The surface covered by this nanobody consisted of two helices and the N-terminal loop of the small subunit of exodeoxyribonuclease 7, from the Terrabacteria group. It mixed nonpolar side chains with acidic and basic ones.

Target sequence: MNDINFEEAIKMLESEVKKLESGNMALDESIDAFETAIKLVKICNEKLENAERKVRILTENSDGTISDMPFDVDNEA

Starting binder: QVQLVESGGGLVQAEGSLRLSCLVSGDISSILALGWYRQAPGKQREFVARIYSGDITDYADSVRGRFTISKDNSKKTLYLQMGSLQPEDTAVYYCRLRSYSDYWGQGTQVTVSS

Backbone model:
């Protein structure tokens, strides 16, 4: 089983925000949607930080071949 | 077809421990979170613990410090280690998987005797 990726997390965040904007939710449901949105933001930020680290590694290796570095983010999770 | 199957429930004395398992069958991607919920007779289903992508965990205040959630993606299994169990923890425990859709298991009974 595979965890959510960045594009999927953004789409789910949009969905949670739309639920909150609708105003058609019980208080408990609104709290759950808000907590979910906060966690989605955190997940997105972590994925961005991971991508920035990989880009920095590639740029620090300058013109060398980077065949021994993994590009499969899901395997590192 | 995704299915969630809980196991590990049973009867235990107060202060005892149990470990619940939830096997995810089928091929599923885009998992936001896996979690445990519980429902005591005559009460609404309540949140217990949840683990998000990136291993971010969240616990209800009533179980914090006593329960530990974990998962193993290669075994397609979610776990709940329950310690210091009290009669108030008696409930049917449900596994939940959140993705584009919401998936629920059928539950496993946990009974804590005093």
């Amino acid at each position: 089983m595979n965890d959510i990726n960045f594009e999927e997390a953004i789409k789910m965040l949009e969905s949670e925000v739309k639920k909150l904007e609708s105003g058609n939710m019980a208080l408990d449901e609104s709290i759950d949607a808000f907590e979910t949105a906060i966690k989605l933001v955190k997940i997105c930020n972590e994925k961005l930080e991971n991508a920035e680290r990989k880009v920095r590694i590639l740029t620090e290796n300058s013109d060398g071949t980077i065949s021994d570095m993994p590009f499969d983010v899901d395997n590192e999770a | 077809q995704v299915q969630l199957v809980e196991s590990g429930g049973g009867l235990v004395q107060a202060e005892g421990s149990l470990r619940l398992s939830c096997l995810v069958s089928g091929d599923i991607s885009s998992i936001l979170a896996l979690g445990w919920y519980r429902q005591a007779p005559g009460k609404q289903r309540e949140f217990v613990a949840r683990i998000y992508s990136g291993d971010i965990t969240d616990y209800a205040d009533s179980v914090r410090g006593r329960f530990t959630i974990s998962k193993d993606n290669s075994k397609k299994t979610l776990y709940l280690q329950m310690g210091s169990l009290q009669p108030e923890d008696t409930a049917v425990y449900y596994c939940r998987l959140r993705s584009y859709s919401d998936y629920w298991g059928q539950g496993t009974q946990v009974t804590v005797s005093s």

Every structure and outcome here was computed by a structure prediction model, and nothing was measured in a laboratory. Each mutant was compared with the reference, the best design up to that point. Numbering ran sequentially along each chain, without an antibody scheme, and all changes were in the binder.

The first mutant was Ile31Val + Tyr52Trp. In CDR1, Ile31 lay against target Met1 and Asn2, with backbone hydrogen bonds to Asn2 and Ile4; in CDR2, Tyr52 touched target Lys39 and Ile43. Predicted binding was greatly improved, and this became the reference. Val31 kept Met1 and the Asn2 bond, while Trp52 kept Lys39. Binder Gly54 gained a hydrogen bond to target Asp3, and binder Arg96 a salt bridge to target Asp32, so the benefit may have come from a resettling of the interface.

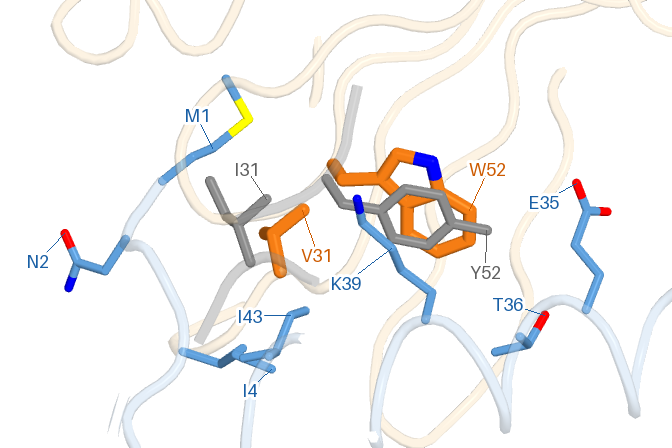
Ile31Val + Tyr52Trp near target Met1, Asn2 and Lys39, with old side chains gray, new ones orange and target residues blue. Only one of the repeated predictions is pictured each time, with dashes for its possible hydrogen bonds; the description keeps to bonds found in a majority of the models.

In Ser29Asn + Arg98Leu, the CDR1 serine had grazed target Asn2. The CDR3 arginine had formed salt bridges with target Glu16 and Asp32 and a hydrogen bond with Thr36, close to the like-charged Lys19. Predicted affinity fell sharply. Leu98 merely rested on Thr36, and the lost charge pairs were the likeliest cause.

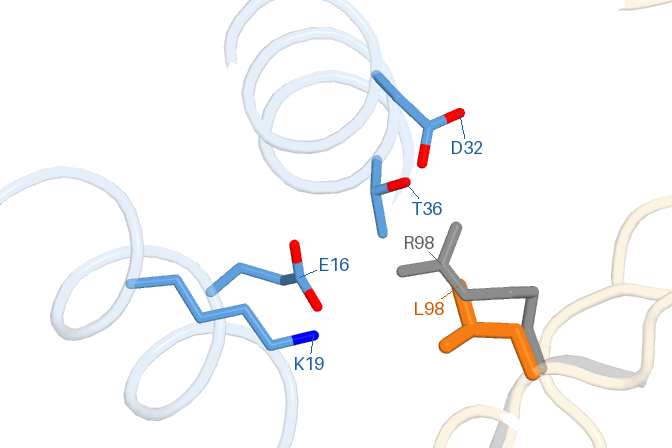
Arg98Leu among target Glu16, Lys19, Asp32 and Thr36.

Ser30Ala + Tyr100Phe removed two hydroxyls. Ser30 in CDR1 had hydrogen-bonded to target Glu8, and Tyr100 in CDR3 had touched target Met12. Predicted binding was essentially unchanged, and the reference stayed. Ala30 touched Glu8 and bonded to the backbone of target Asn2, while Phe100 covered target Glu8, Lys11 and Met12. Lost hydrogen bonds, including those from binder Ser53 and Gly54, perhaps offset these gains.

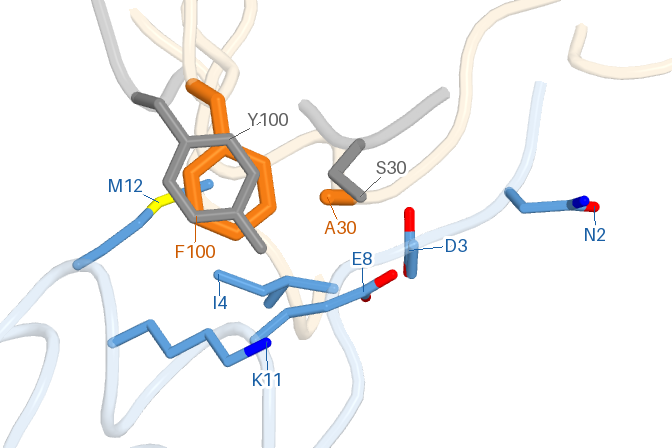
Ser30Ala + Tyr100Phe beside target Asn2, Glu8, Lys11 and Met12.

Trp52Glu + Arg98Ser replaced the ring on target Lys39 and the arginine bridging target Glu16 and Asp32. The mutant was a far poorer predicted binder. It could not be placed reliably, but the loss of both aromatic packing and salt bridges offered a plausible reason.

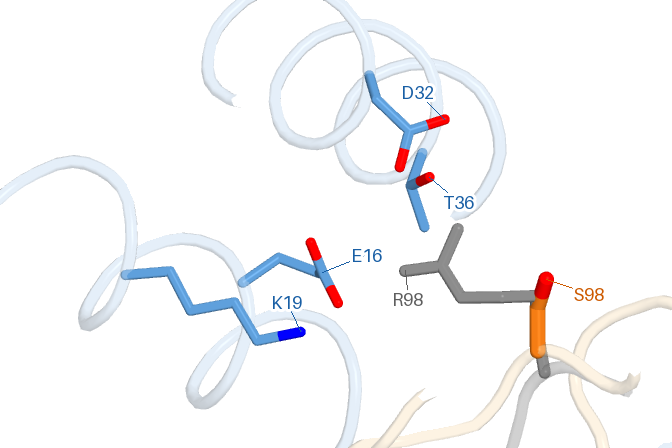
Arg98Ser, overlaid on the reference pose, near target Glu16 and Asp32.

Leu32Ile + Tyr100Ile altered two neighbors of target Met12, of which the CDR1 leucine also touched target Leu40. The pair was computed to be strongly unfavorable, and no dependable complex emerged. Nonpolar character alone seemed insufficient, perhaps because isoleucine branches near the backbone and presents a different shape.

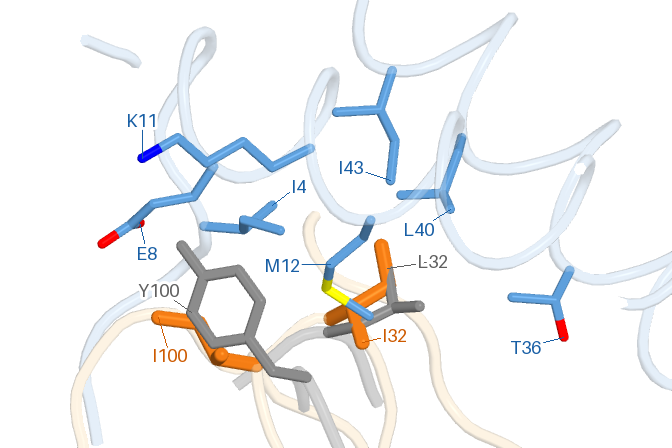
Leu32Ile + Tyr100Ile around target Met12 and Leu40.

Ser30Glu + Ser53Tyr enlarged two serines, the first bonded to target Glu8 and the second, in CDR2, to the backbone of target Ile4. Predicted binding was greatly reduced. The geometry was uncertain, leaving repulsion from Glu8 and crowding at the loop as conjectures.

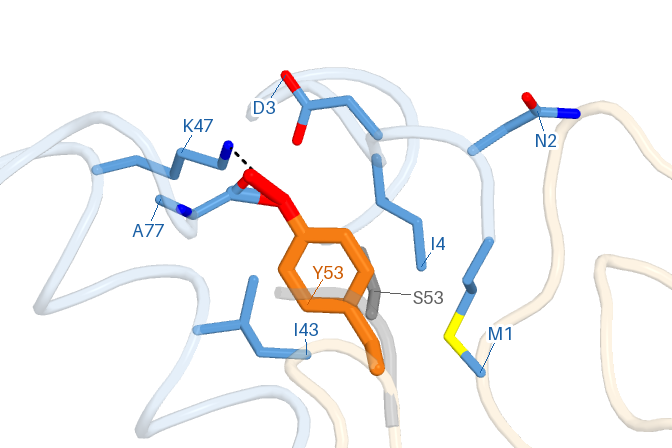
Ser53Tyr near target Asp3, Ile4 and Ile43.

Asp55Gly + Arg98Leu removed a CDR2 acid lying near target Asp3, along with the arginine paired with target Glu16 and Asp32. It was far inferior by the score and had no reliable placement. Any relief of repulsion was probably outweighed by losing the arginine.

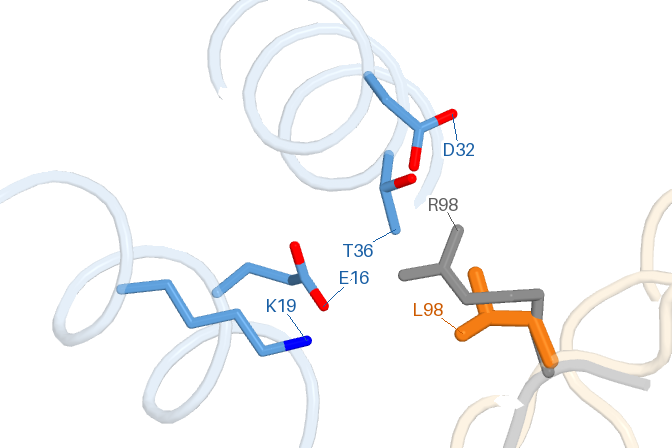
Arg98Leu with target Glu16, Lys19, Asp32 and Thr36.

Asp55Gly + Ile56Val removed the same acid and shortened a CDR2 residue that brushed target Lys39. Predicted affinity held about level, and neither change was kept. Gly55 made no persistent contact, and Val56 remained marginal. This tolerance pointed to Arg98Leu as the main liability in the preceding mutant.

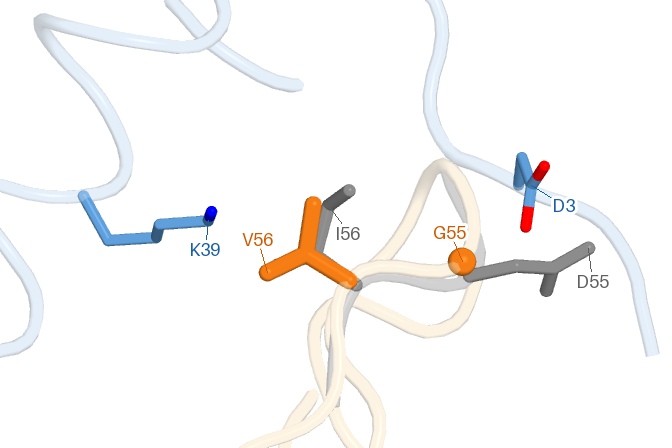
Asp55Gly + Ile56Val beside target Asp3 and Lys39.

Leu32Ser + Ile56Val combined that shortening near target Lys39 with replacement of the leucine on target Met12 and Leu40. Predicted affinity fell steeply, and the binding mode was unresolved. Since Val56 had just been tolerated, a small polar serine facing the nonpolar patch was the likely cause.

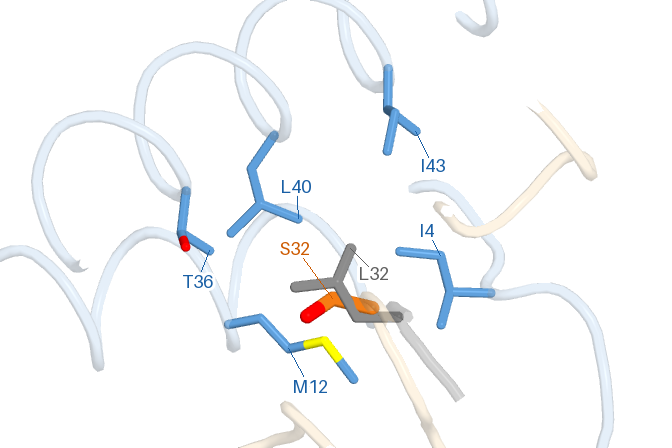
Leu32Ser facing target Met12 and Leu40.

Ile56Ser + Tyr100Phe revisited the light contact with target Lys39 and the ring on target Met12. This was a better predicted binder and became the reference. Ser56 hydrogen-bonded to Lys39, and Phe100 spread across target Glu8, Lys11 and Met12. A hydroxyl may have suited the lysine's charged tip better than a hydrocarbon did, although neither change was tested alone.

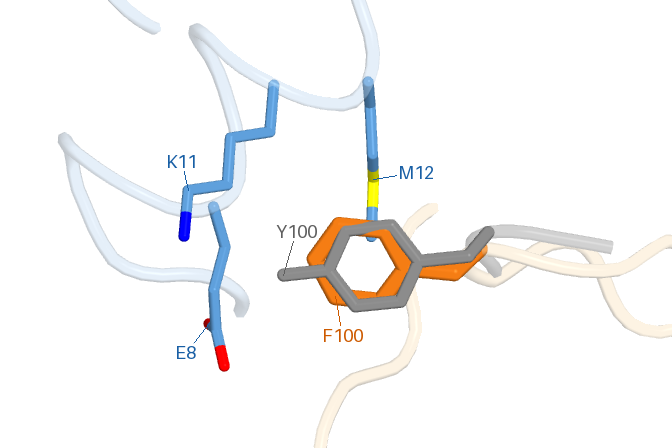
Tyr100Phe against target Glu8, Lys11 and Met12.

Trp52Gly + Phe100Asp exchanged two rings, one on target Lys39 and the other on target Glu8, Lys11 and Met12. The result was far inferior by the score. No trustworthy structure was obtained, but much packing surface had presumably gone, and the aspartate may have repelled Glu8.

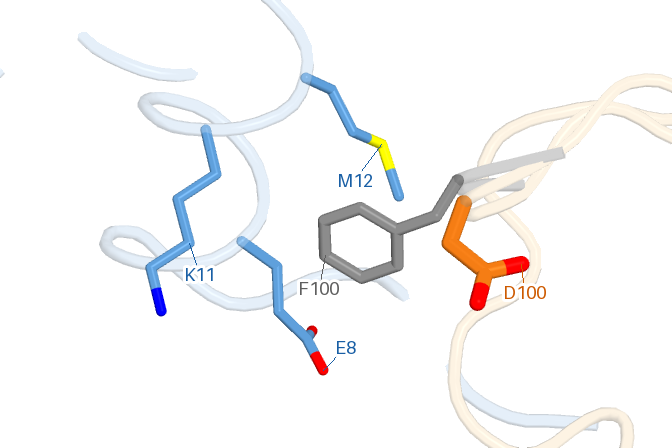
Phe100Asp, overlaid on the reference pose, near target Glu8, Lys11 and Met12.

Ser29Asn + Ala33Leu involved two CDR1 residues: the serine skimmed target Asn2, and the alanine had no regular target partner. Predicted affinity rose, and both changes entered the reference. Asn29 made a backbone hydrogen bond with Asn2, while Leu33 still lacked a partner. Binder Trp52 gained contact with target Thr36, and binder Arg98 lost its links to target Asp32 and Thr36. A shift in loop conformation was possible, but the contacts did not clearly explain the gain.

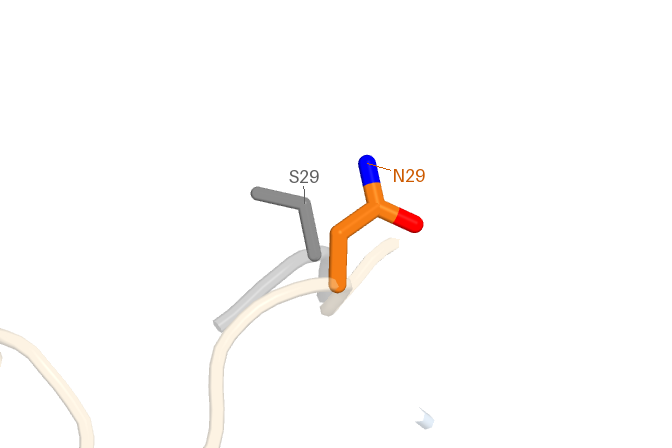
Ser29Asn, with no target residue near enough to be drawn.

In Ser30Thr + Arg98Leu, the serine had bonded to target Glu8 and the arginine had retained its bridge to target Glu16. Predicted binding was reduced. Thr30 preserved the hydrogen bond, whereas Leu98 scarcely reached target Thr36, and binder Val31 lost its bond to target Asn2. The missing salt bridge was again a likely contributor.

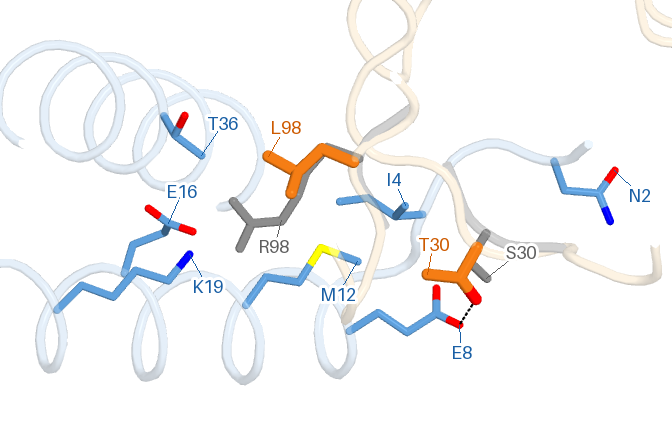
Ser30Thr + Arg98Leu near target Glu8, Glu16 and Thr36.

Asn29Ser + Arg98Asp reverted the residue bonded to target Asn2 and reversed the charge facing target Glu16. The combination was computed to be highly unfavorable. Its placement was uncertain, though an acid opposite Glu16 probably turned attraction into repulsion, despite the nearby target Lys19.

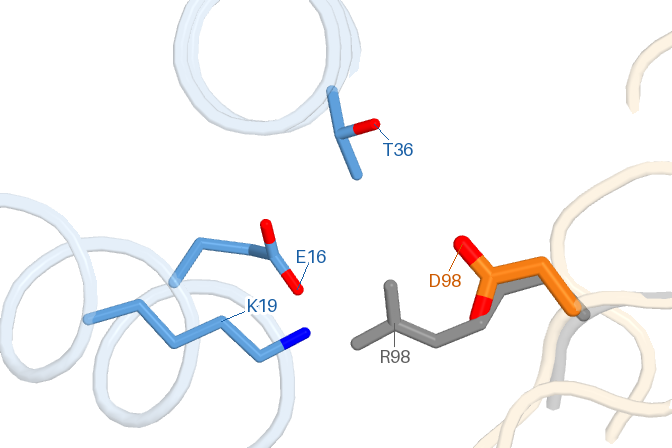
Arg98Asp, overlaid on the reference pose, near target Glu16, Lys19 and Thr36.

Ser30Glu + Phe100Leu changed both partners of target Glu8, the hydrogen-bonding serine and the ring that also covered Lys11 and Met12. The mutant was a poorer predicted binder. Glu30 touched target Asp3, Ile4 and Glu8, and Leu100 reached only Met12. Like charges at Glu8 and narrower packing may both have contributed.

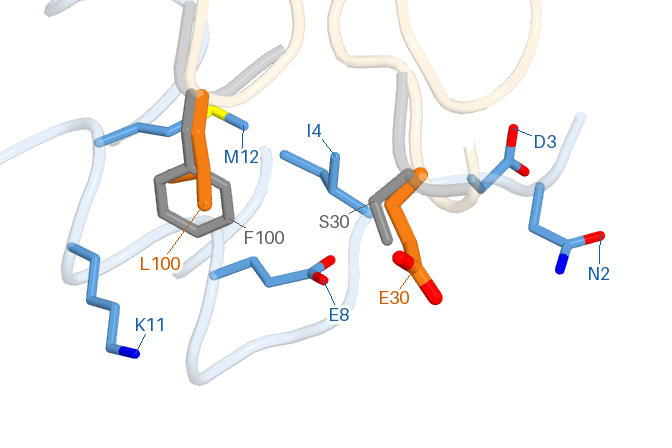
Ser30Glu + Phe100Leu beside target Ile4, Glu8, Lys11 and Met12.

Ser30Asp + Arg96Val replaced the hydroxyl bonded to target Glu8 and the CDR3 arginine paired with target Asp32. Predicted affinity fell a long way. Asp30 brought its charge close to Glu8, Val96 made no lasting contact, and binder Ser53 lost its bond to target Ile4. The mutant apparently added a repulsion while giving up an attraction.

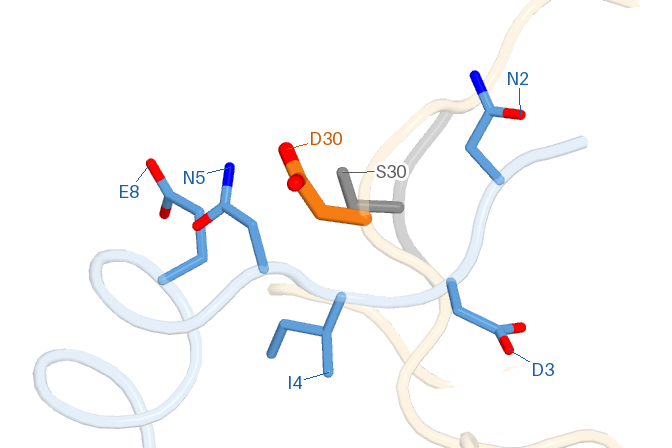
Ser30Asp near target Ile4 and Glu8.

The best design carried Ser29Asn + Ile31Val + Ala33Leu + Tyr52Trp + Ile56Ser + Tyr100Phe. It was far superior to the start by the score, and its interface was modelled with confidence.

Final binder: QVQLVESGGGLVQAEGSLRLSCLVSGDINSVLLLGWYRQAPGKQREFVARIWSGDSTDYADSVRGRFTISKDNSKKTLYLQMGSLQPEDTAVYYCRLRSFSDYWGQGTQVTVSS

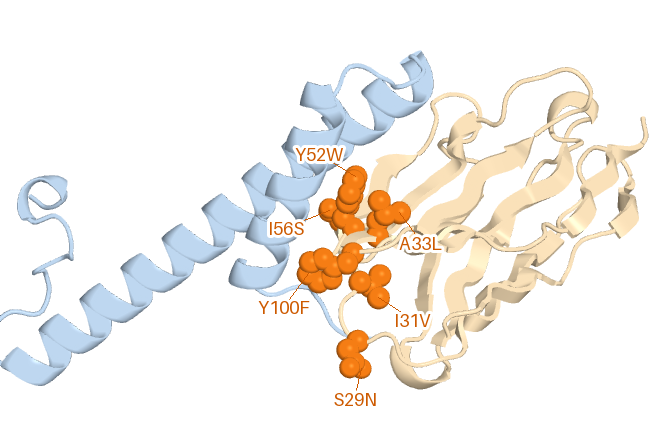
The final complex, with the target pale blue, the binder pale orange and side chains differing from the start shown as orange spheres.

Because changes came in pairs, preferences at single positions remained inferences. On the helices, the predictions favored a binder with leucine at 32 against target Met12 and Leu40, an aromatic ring at 100 over target Met12, and tryptophan at 52 on target Thr36 and Lys39. They favored arginines at 96 and 98, facing target Asp32 and Glu16 respectively, and possibly serine at 56 for Lys39. Along the target's N-terminal loop, they favored backbone hydrogen bonds from binder positions 29, 31 and 54, nonpolar packing around target Met1, and small uncharged residues at binder 30 and 53. The changes to avoid, by the same predictions, were an acid at 30, bulk at 53, serine or isoleucine at 32, and the loss of either ring or either arginine.